# Side-chain chemistry in a minibinder for an Ambispora protein

The target is 11849_t:CDS:1 from Ambispora, possibly a single domain of it.

Target sequence: MVIAMPMPTPEPKKKKKPASHSGDGTFFDPGLGACGTTANDNSMIVALAAPDFDPSTPNGNPNKNSLCGKRVRIFRNEKSVDAIVQDRCPPCKSGDIDMSPAVFKHIANPSEGRILVSWQYI

Starting binder: QELSPEERLEAQLRRLAKRLEVKDEEEFVRELKRFIEEVRKNPKESKGAKIVLGGYTFEVLSVEVKNGRVVYMTVNIPGQGHVHFYLQ

Co-folded model of the target and the binder:
Amino acid sequence: MVIAMPMPTPEPKKKKKPASHSGDGTFFDPGLGACGTTANDNSMIVALAAPDFDPSTPNGNPNKNSLCGKRVRIFRNEKSVDAIVQDRCPPCKSGDIDMSPAVFKHIANPSEGRILVSWQYI
Amino acid sequence: QELSPEERLEAQLRRLAKRLEVKDEEEFVRELKRFIEEVRKNPKESKGAKIVLGGYTFEVLSVEVKNGRVVYMTVNIPGQGHVHFYLQ
């Protein structure tokens, strides 16, 4: 009988942690977005808070914002959902994320309205 | 897309009327357009303004002005989320 020797597990090498953001998760009625695309309730998109979006907007043209089209992963409790940045949330604070109905419904019931989330670019 | 800003707003308001299942869609679109025009005339005083349409309360959360014109307006509809209006 071979007794499996417990191998000392080396401490995992320091891994790059993705930058993490946190704040309130809300939802909105999509339409023409700041990135210049038109969306609807079934689109898997988010609007980033203006203070998180605007520093990447060149020459005041939000359609050319380098965050447009970037993917995010949003976490709530043990759930997560992926979406694409396509819009800007003017009243939101840094770290907040405003979700299309389809995205929000993956991690919450719409009746909850405002939830606590974390998220990261992927 | 070739829609003018006014045509985009109209389309957005009609989609919203359907989403909210309002009884009189034409009245809803007309009255919400009227409210938005009031915001455009007095943007500095519009934050916190409310209107009740179709059984829903619309509250102005923010209004952004660029070059003397309203470019963004966001409302909250309690229980229904935000609506972001791009008005340029």

All structures and effects on binding here are a model's predictions, not measurements.

## 1. Val83 to Arg

Mutating binder Val83 to Arg sharply lowers predicted affinity. Valine, on strand 4, only grazes target Asp29, whereas arginine forms a salt bridge with it. Elsewhere, binder Lys66 loses its hydrogen bond to the backbone of target Gly60. The new charge pair may not repay the loss of a good strand-forming residue. The starting design remains the running best.

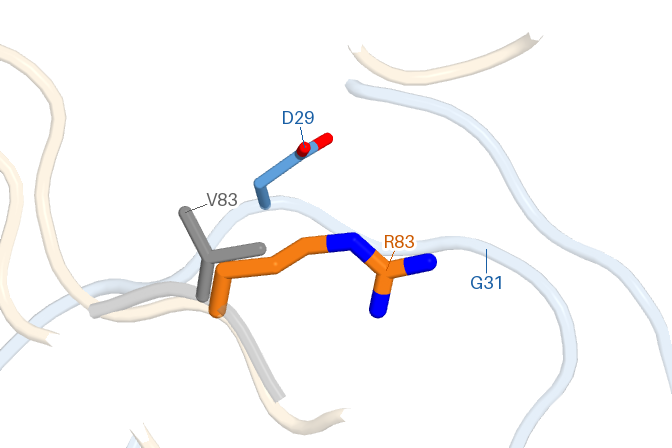
Val83 to Arg near target Asp29 and Gly31, with the old side chain gray, the new one orange and target residues blue. Dashes in these pictures mark polar contacts in a single prediction; only those that persist from model to model count as bonds in the text.

## 2. Lys66 to Val and His84 to Lys

According to the model, Lys66 to Val with His84 to Lys likely weakens binding greatly. Lys66, on strand 2, had bonded to the backbone of target Gly60. His84, on strand 4, lay against target Phe28 and Cys89 and hydrogen-bonded to Asp98. The variant cannot be placed reliably on the target, so neither mutation can be singled out.

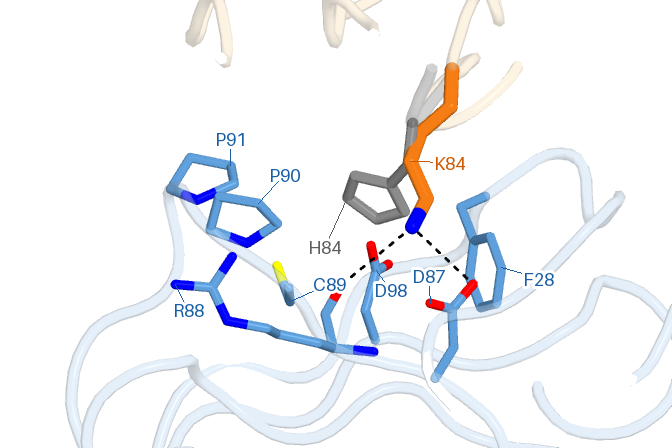
His84 to Lys among target Phe28, Cys89, Asp98 and their neighbors.

## 3. Arg19 to Phe and Tyr86 to Gln

With Arg19 to Phe and Tyr86 to Gln, predicted binding deteriorates severely. Arg19, on helix 1, formed a salt bridge with target Asp29; phenylalanine instead rests against Asp41, with no charge to offer either aspartate. On strand 4, glutamine keeps tyrosine's contact with target Leu32.

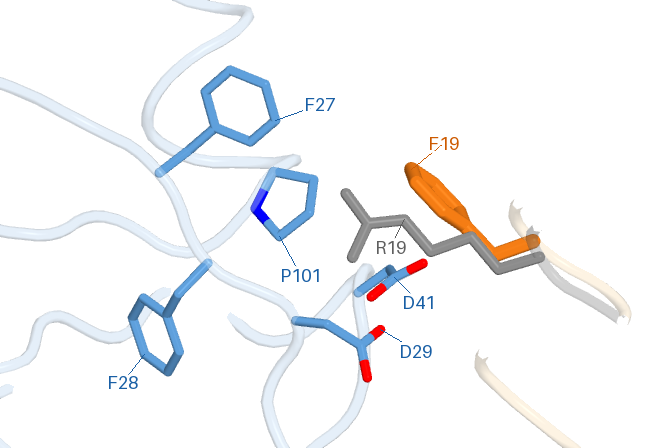
Arg19 to Phe near target Asp29 and Asp41.

## 4. Tyr86 to Gln

Tyr86 to Gln alone appears to boost predicted binding, and this variant becomes the running best. Tyrosine leaned on target Leu32, while glutamine only brushes Leu32, Gly33 and Ala34, and binder Lys66 loses its bond to target Gly60. These lighter contacts do not explain the gain. The result does point to Phe19 as the liability in variant 3.

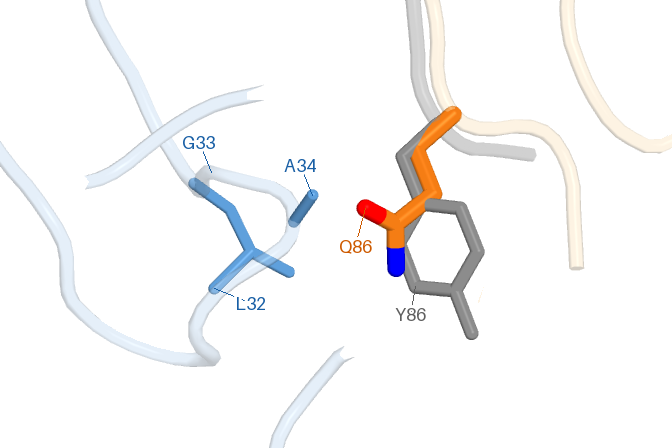
Tyr86 to Gln beside target Leu32, Gly33 and Ala34.

## 5. Ser62 to Val

The Ser62 to Val variant is expected to lose much of its affinity. Serine, on strand 2, sits against target Pro91, and valine reaches Pro90 as well. Although hydrophobic groups often suit proline rings, a branched side chain may crowd this spot.

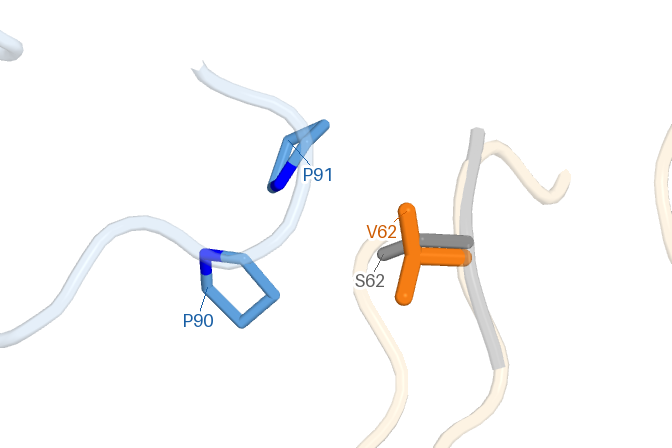
Ser62 to Val beside target Pro90 and Pro91.

## 6. Gln80 to Leu

For Gln80 to Leu, predicted affinity is heavily compromised. Both side chains at this strand 4 position merely skim target Phe27, so the contacts leave the loss unexplained.

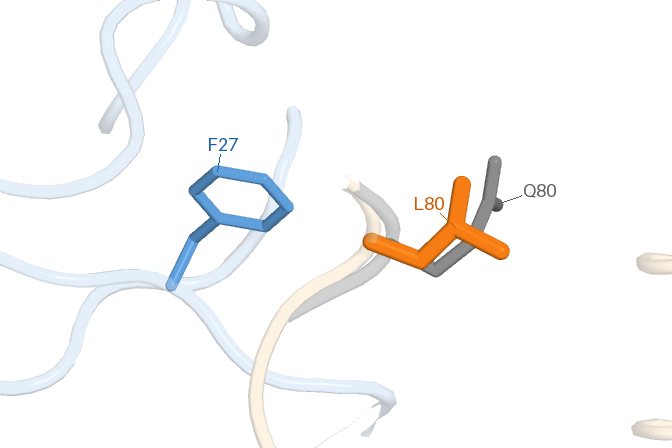
Gln80 to Leu near target Phe27.

## 7. Gln80 to Arg and Gln86 to Asn

The model suggests that Gln80 to Arg with Gln86 to Asn greatly diminishes binding. Arginine keeps the faint contact with target Phe27, and the shorter asparagine still brushes target Leu32 and Gly33 but no longer Ala34. Such small changes explain little, though both replacements for Gln80 so far belong to poor variants.

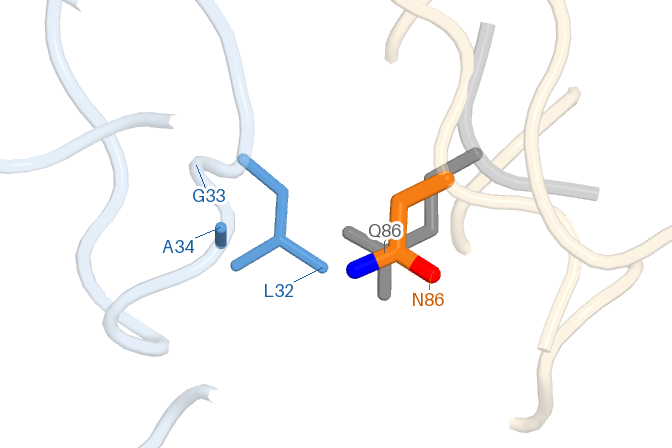
Gln86 to Asn beside target Leu32, Gly33 and Ala34.

## 8. Lys66 to Leu

After Lys66 to Leu, predicted binding remains comparable, and the mutation is not kept. In the running best, lysine only grazes target Gly60, and leucine makes no lasting contact. Lys66 therefore seems dispensable, which casts suspicion on Lys84 in variant 2.

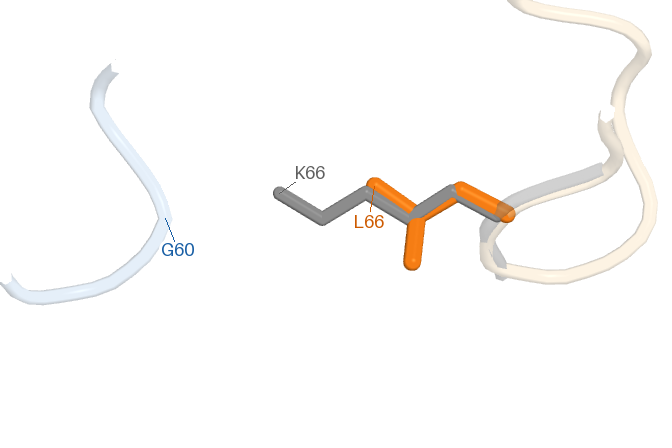
Lys66 to Leu near target Gly60.

## 9. Glu64 to Ile and Gln86 to Ser

In the predictions, Glu64 to Ile with Gln86 to Ser appears to compromise binding badly. Glu64, on strand 2, formed a salt bridge with target Arg88, which isoleucine cannot do. Serine shortens a side chain that only skimmed target Leu32 to Ala34. No dependable complex emerges; the lost charge is a plausible cause, but is not isolated here.

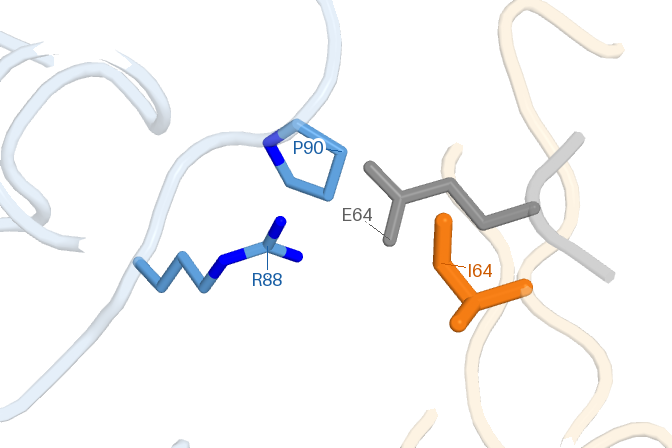
Glu64 to Ile near target Arg88 and Pro90.

## 10. Arg19 to His and Leu61 to Tyr

The variant with Arg19 to His and Leu61 to Tyr is predicted to bind far more weakly. In the running best, Arg19 pairs with both target Asp29 and Asp41, and Leu61, on strand 2, rests on target Pro91. Histidine is shorter than arginine and mostly uncharged, and tyrosine is bulkier than leucine. Either could be responsible, since the model finds no trustworthy binding position.

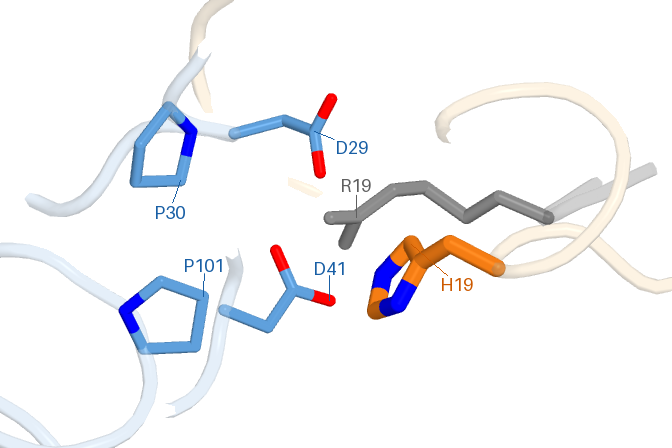
Arg19 to His near target Asp29 and Asp41.

## 11. Leu61 to His and Gln86 to Glu

With Leu61 to His and Gln86 to Glu, computed affinity drops steeply. A polar ring replaces the leucine on target Pro91, and a negative charge replaces the glutamine by target Leu32 to Ala34. The arrangement of the complex is again too uncertain to reveal new contacts or assign blame.

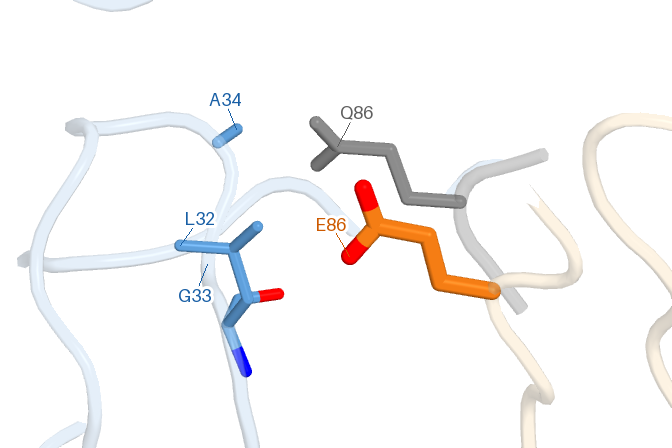
Gln86 to Glu beside target Leu32, Gly33 and Ala34.

## 12. Ser4 to Thr and Ser62 to Ile

From what the model says, Ser4 to Thr with Ser62 to Ile likely reduces binding drastically. Position 4, in a loop, holds no stable target contact with either residue. Like valine before it, isoleucine at 62 touches target Pro90 as well as Pro91, and binder Tyr72 loses contact with Pro90. Binder Arg15 gains a salt bridge to target Asp29 and a hydrogen bond to the Pro30 backbone, yet these do not compensate. Branching at 62 again looks unwelcome.

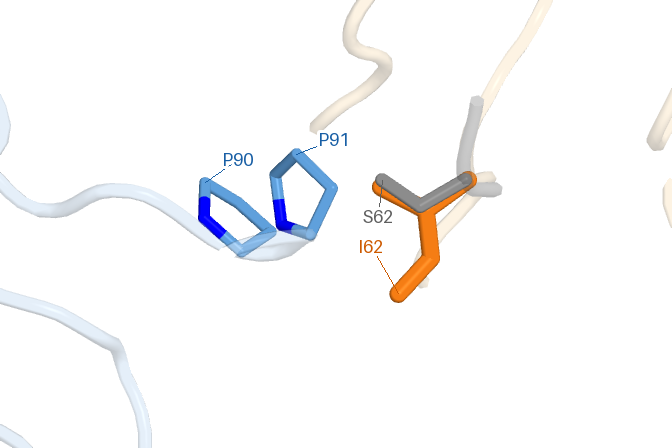
Ser62 to Ile beside target Pro90 and Pro91.

## 13. Arg8 to Ala and Lys66 to Arg

After Arg8 to Ala and Lys66 to Arg, modelled binding deteriorates, though less severely. Alanine, on helix 1, still touches target Leu32 as arginine did. Arg66 turns a slight touch on target Gly60 into a hydrogen bond with its backbone, and binder Leu16 now meets target Asp29. These added contacts do not account for the decline.

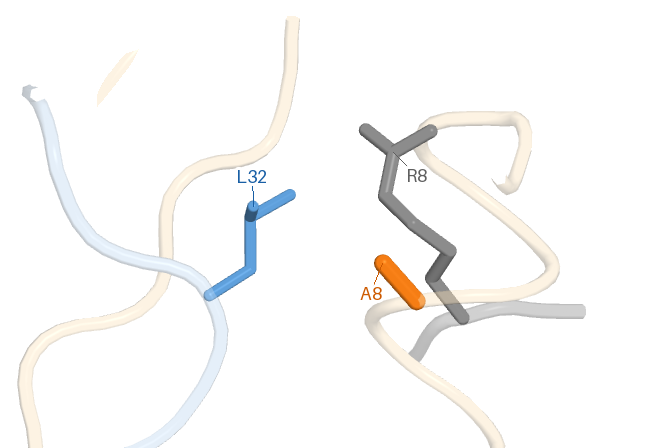
Arg8 to Ala near target Leu32.

## 14. Glu64 to Ala

Glu64 to Ala appears to damage predicted binding severely. Alanine cannot form the salt bridge to target Arg88, and the model no longer settles on a reliable complex. This single mutation supports the reading of variant 9: the acid at 64 probably anchors the binder.

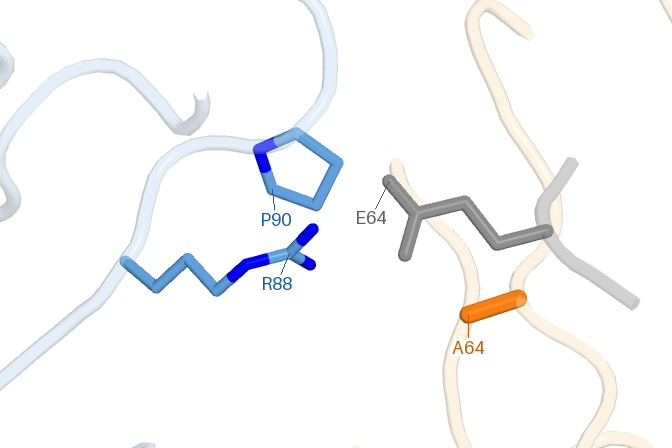
Glu64 to Ala near target Arg88 and Pro90.

## 15. Arg19 to Glu

The Arg19 to Glu variant is expected to suffer a large loss of affinity. The salt bridges to target Asp29 and Asp41 give way to a negative charge close to both, and repulsion is the likely cause. A new hydrogen bond from binder Arg15 to the backbone of target Pro30 does not offset it.

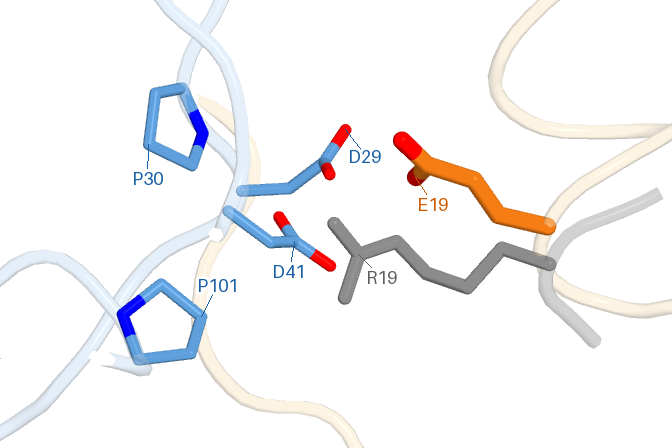
Arg19 to Glu near target Asp29 and Asp41.

## 16. Thr74 to Asn

For Thr74 to Asn, predicted affinity is much reduced. Threonine, on strand 3, lies against target Pro91, while the asparagine variant has no well-defined binding position. Asparagine lacks threonine's methyl group and is a poorer strand former, either of which may matter.

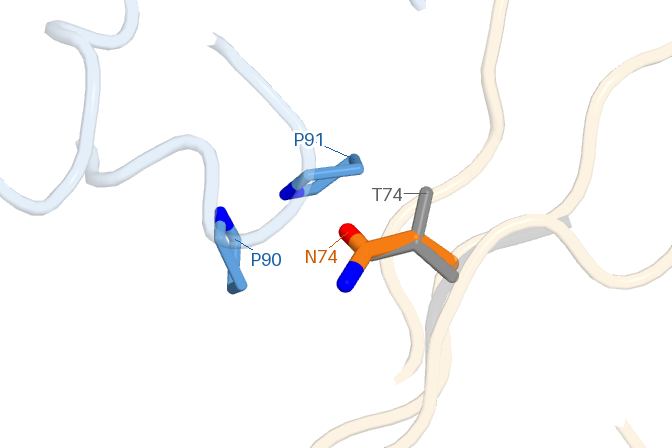
Thr74 to Asn beside target Pro90 and Pro91.

## 17. His82 to Phe and Gln86 to Arg

By the model's account, His82 to Phe with Gln86 to Arg likely leaves binding about the same, and neither is kept. Phenylalanine, on strand 4, preserves histidine's contacts with target Thr26, Phe28 and Asp98 and its backbone-to-backbone hydrogen bonds with Phe27 and Asp29. It gives up the hydrogen bond to Asp98 but reaches Cys89. Arg86 adds a hydrogen bond to the backbone of target Gly33. Both mutations may be neutral, or their effects may cancel.

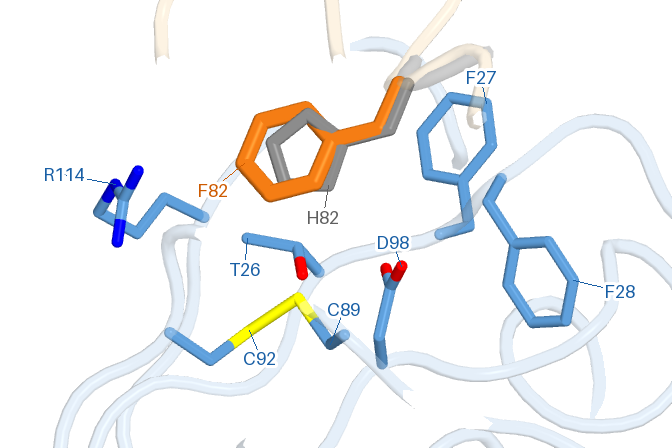
His82 to Phe among target Thr26, Phe28, Cys89, Asp98 and their neighbors.

## 18. Arg19 to Lys and His84 to Phe

With Arg19 to Lys and His84 to Phe, predicted binding improves, and both mutations are kept. Lysine retains the salt bridges to target Asp29 and Asp41. Phenylalanine loses histidine's hydrogen bond to target Asp98, but keeps Phe28, Cys89 and Pro90 and extends to Ala47 and Asp87. Binder Arg15 gains a salt bridge to target Asp29 and a hydrogen bond to the Pro30 backbone, while binder Arg8 and Tyr72 release target Leu32 and Pro90, respectively. A hydrophobic ring may fill this largely nonpolar patch better, but neither mutation is tested alone.

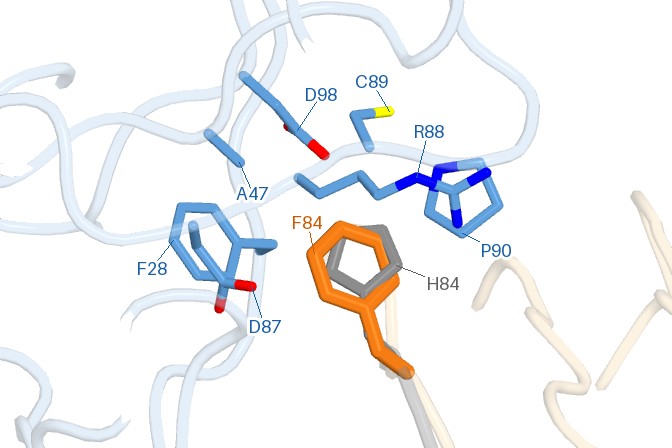
His84 to Phe among target Phe28, Ala47, Asp87, Cys89, Pro90 and their neighbors.

## What the target wants

The best design overall carries Arg19 to Lys, His84 to Phe and Tyr86 to Gln. It is predicted to bind far better than the starting design, with a confidently modelled interface.

Final binder: QELSPEERLEAQLRRLAKKLEVKDEEEFVRELKRFIEEVRKNPKESKGAKIVLGGYTFEVLSVEVKNGRVVYMTVNIPGQGHVFFQLQ

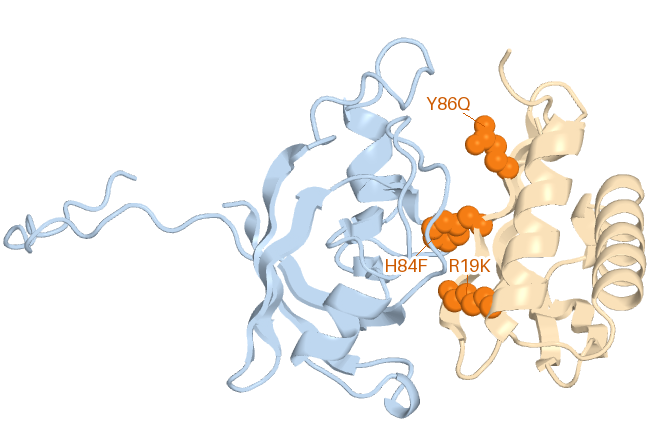
The final complex, with the target pale blue, the binder pale orange and the mutated side chains as orange spheres.

The predictions favor complementary charges: lysine or arginine at binder position 19 facing target Asp29 and Asp41, joined by binder Arg15 at Asp29, and glutamate at 64 facing target Arg88. On strand 4, they favor rings at 82 and 84 around target Phe28, with the backbone of 82 bonded to target Phe27 and Asp29. The best design has histidine at 82 and phenylalanine at 84.

Against target Pro91, they favor keeping binder Leu61, a small Ser62 and Thr74. Glutamine is preferred to tyrosine at 86 and is worth keeping at 80, for reasons the contacts do not show. Position 66 seems to contribute little.

The predictions argue against losing or reversing the charge at 19, removing the acid at 64, branched hydrophobic residues at 62, asparagine at 74, arginine at 83 and probably lysine at 84.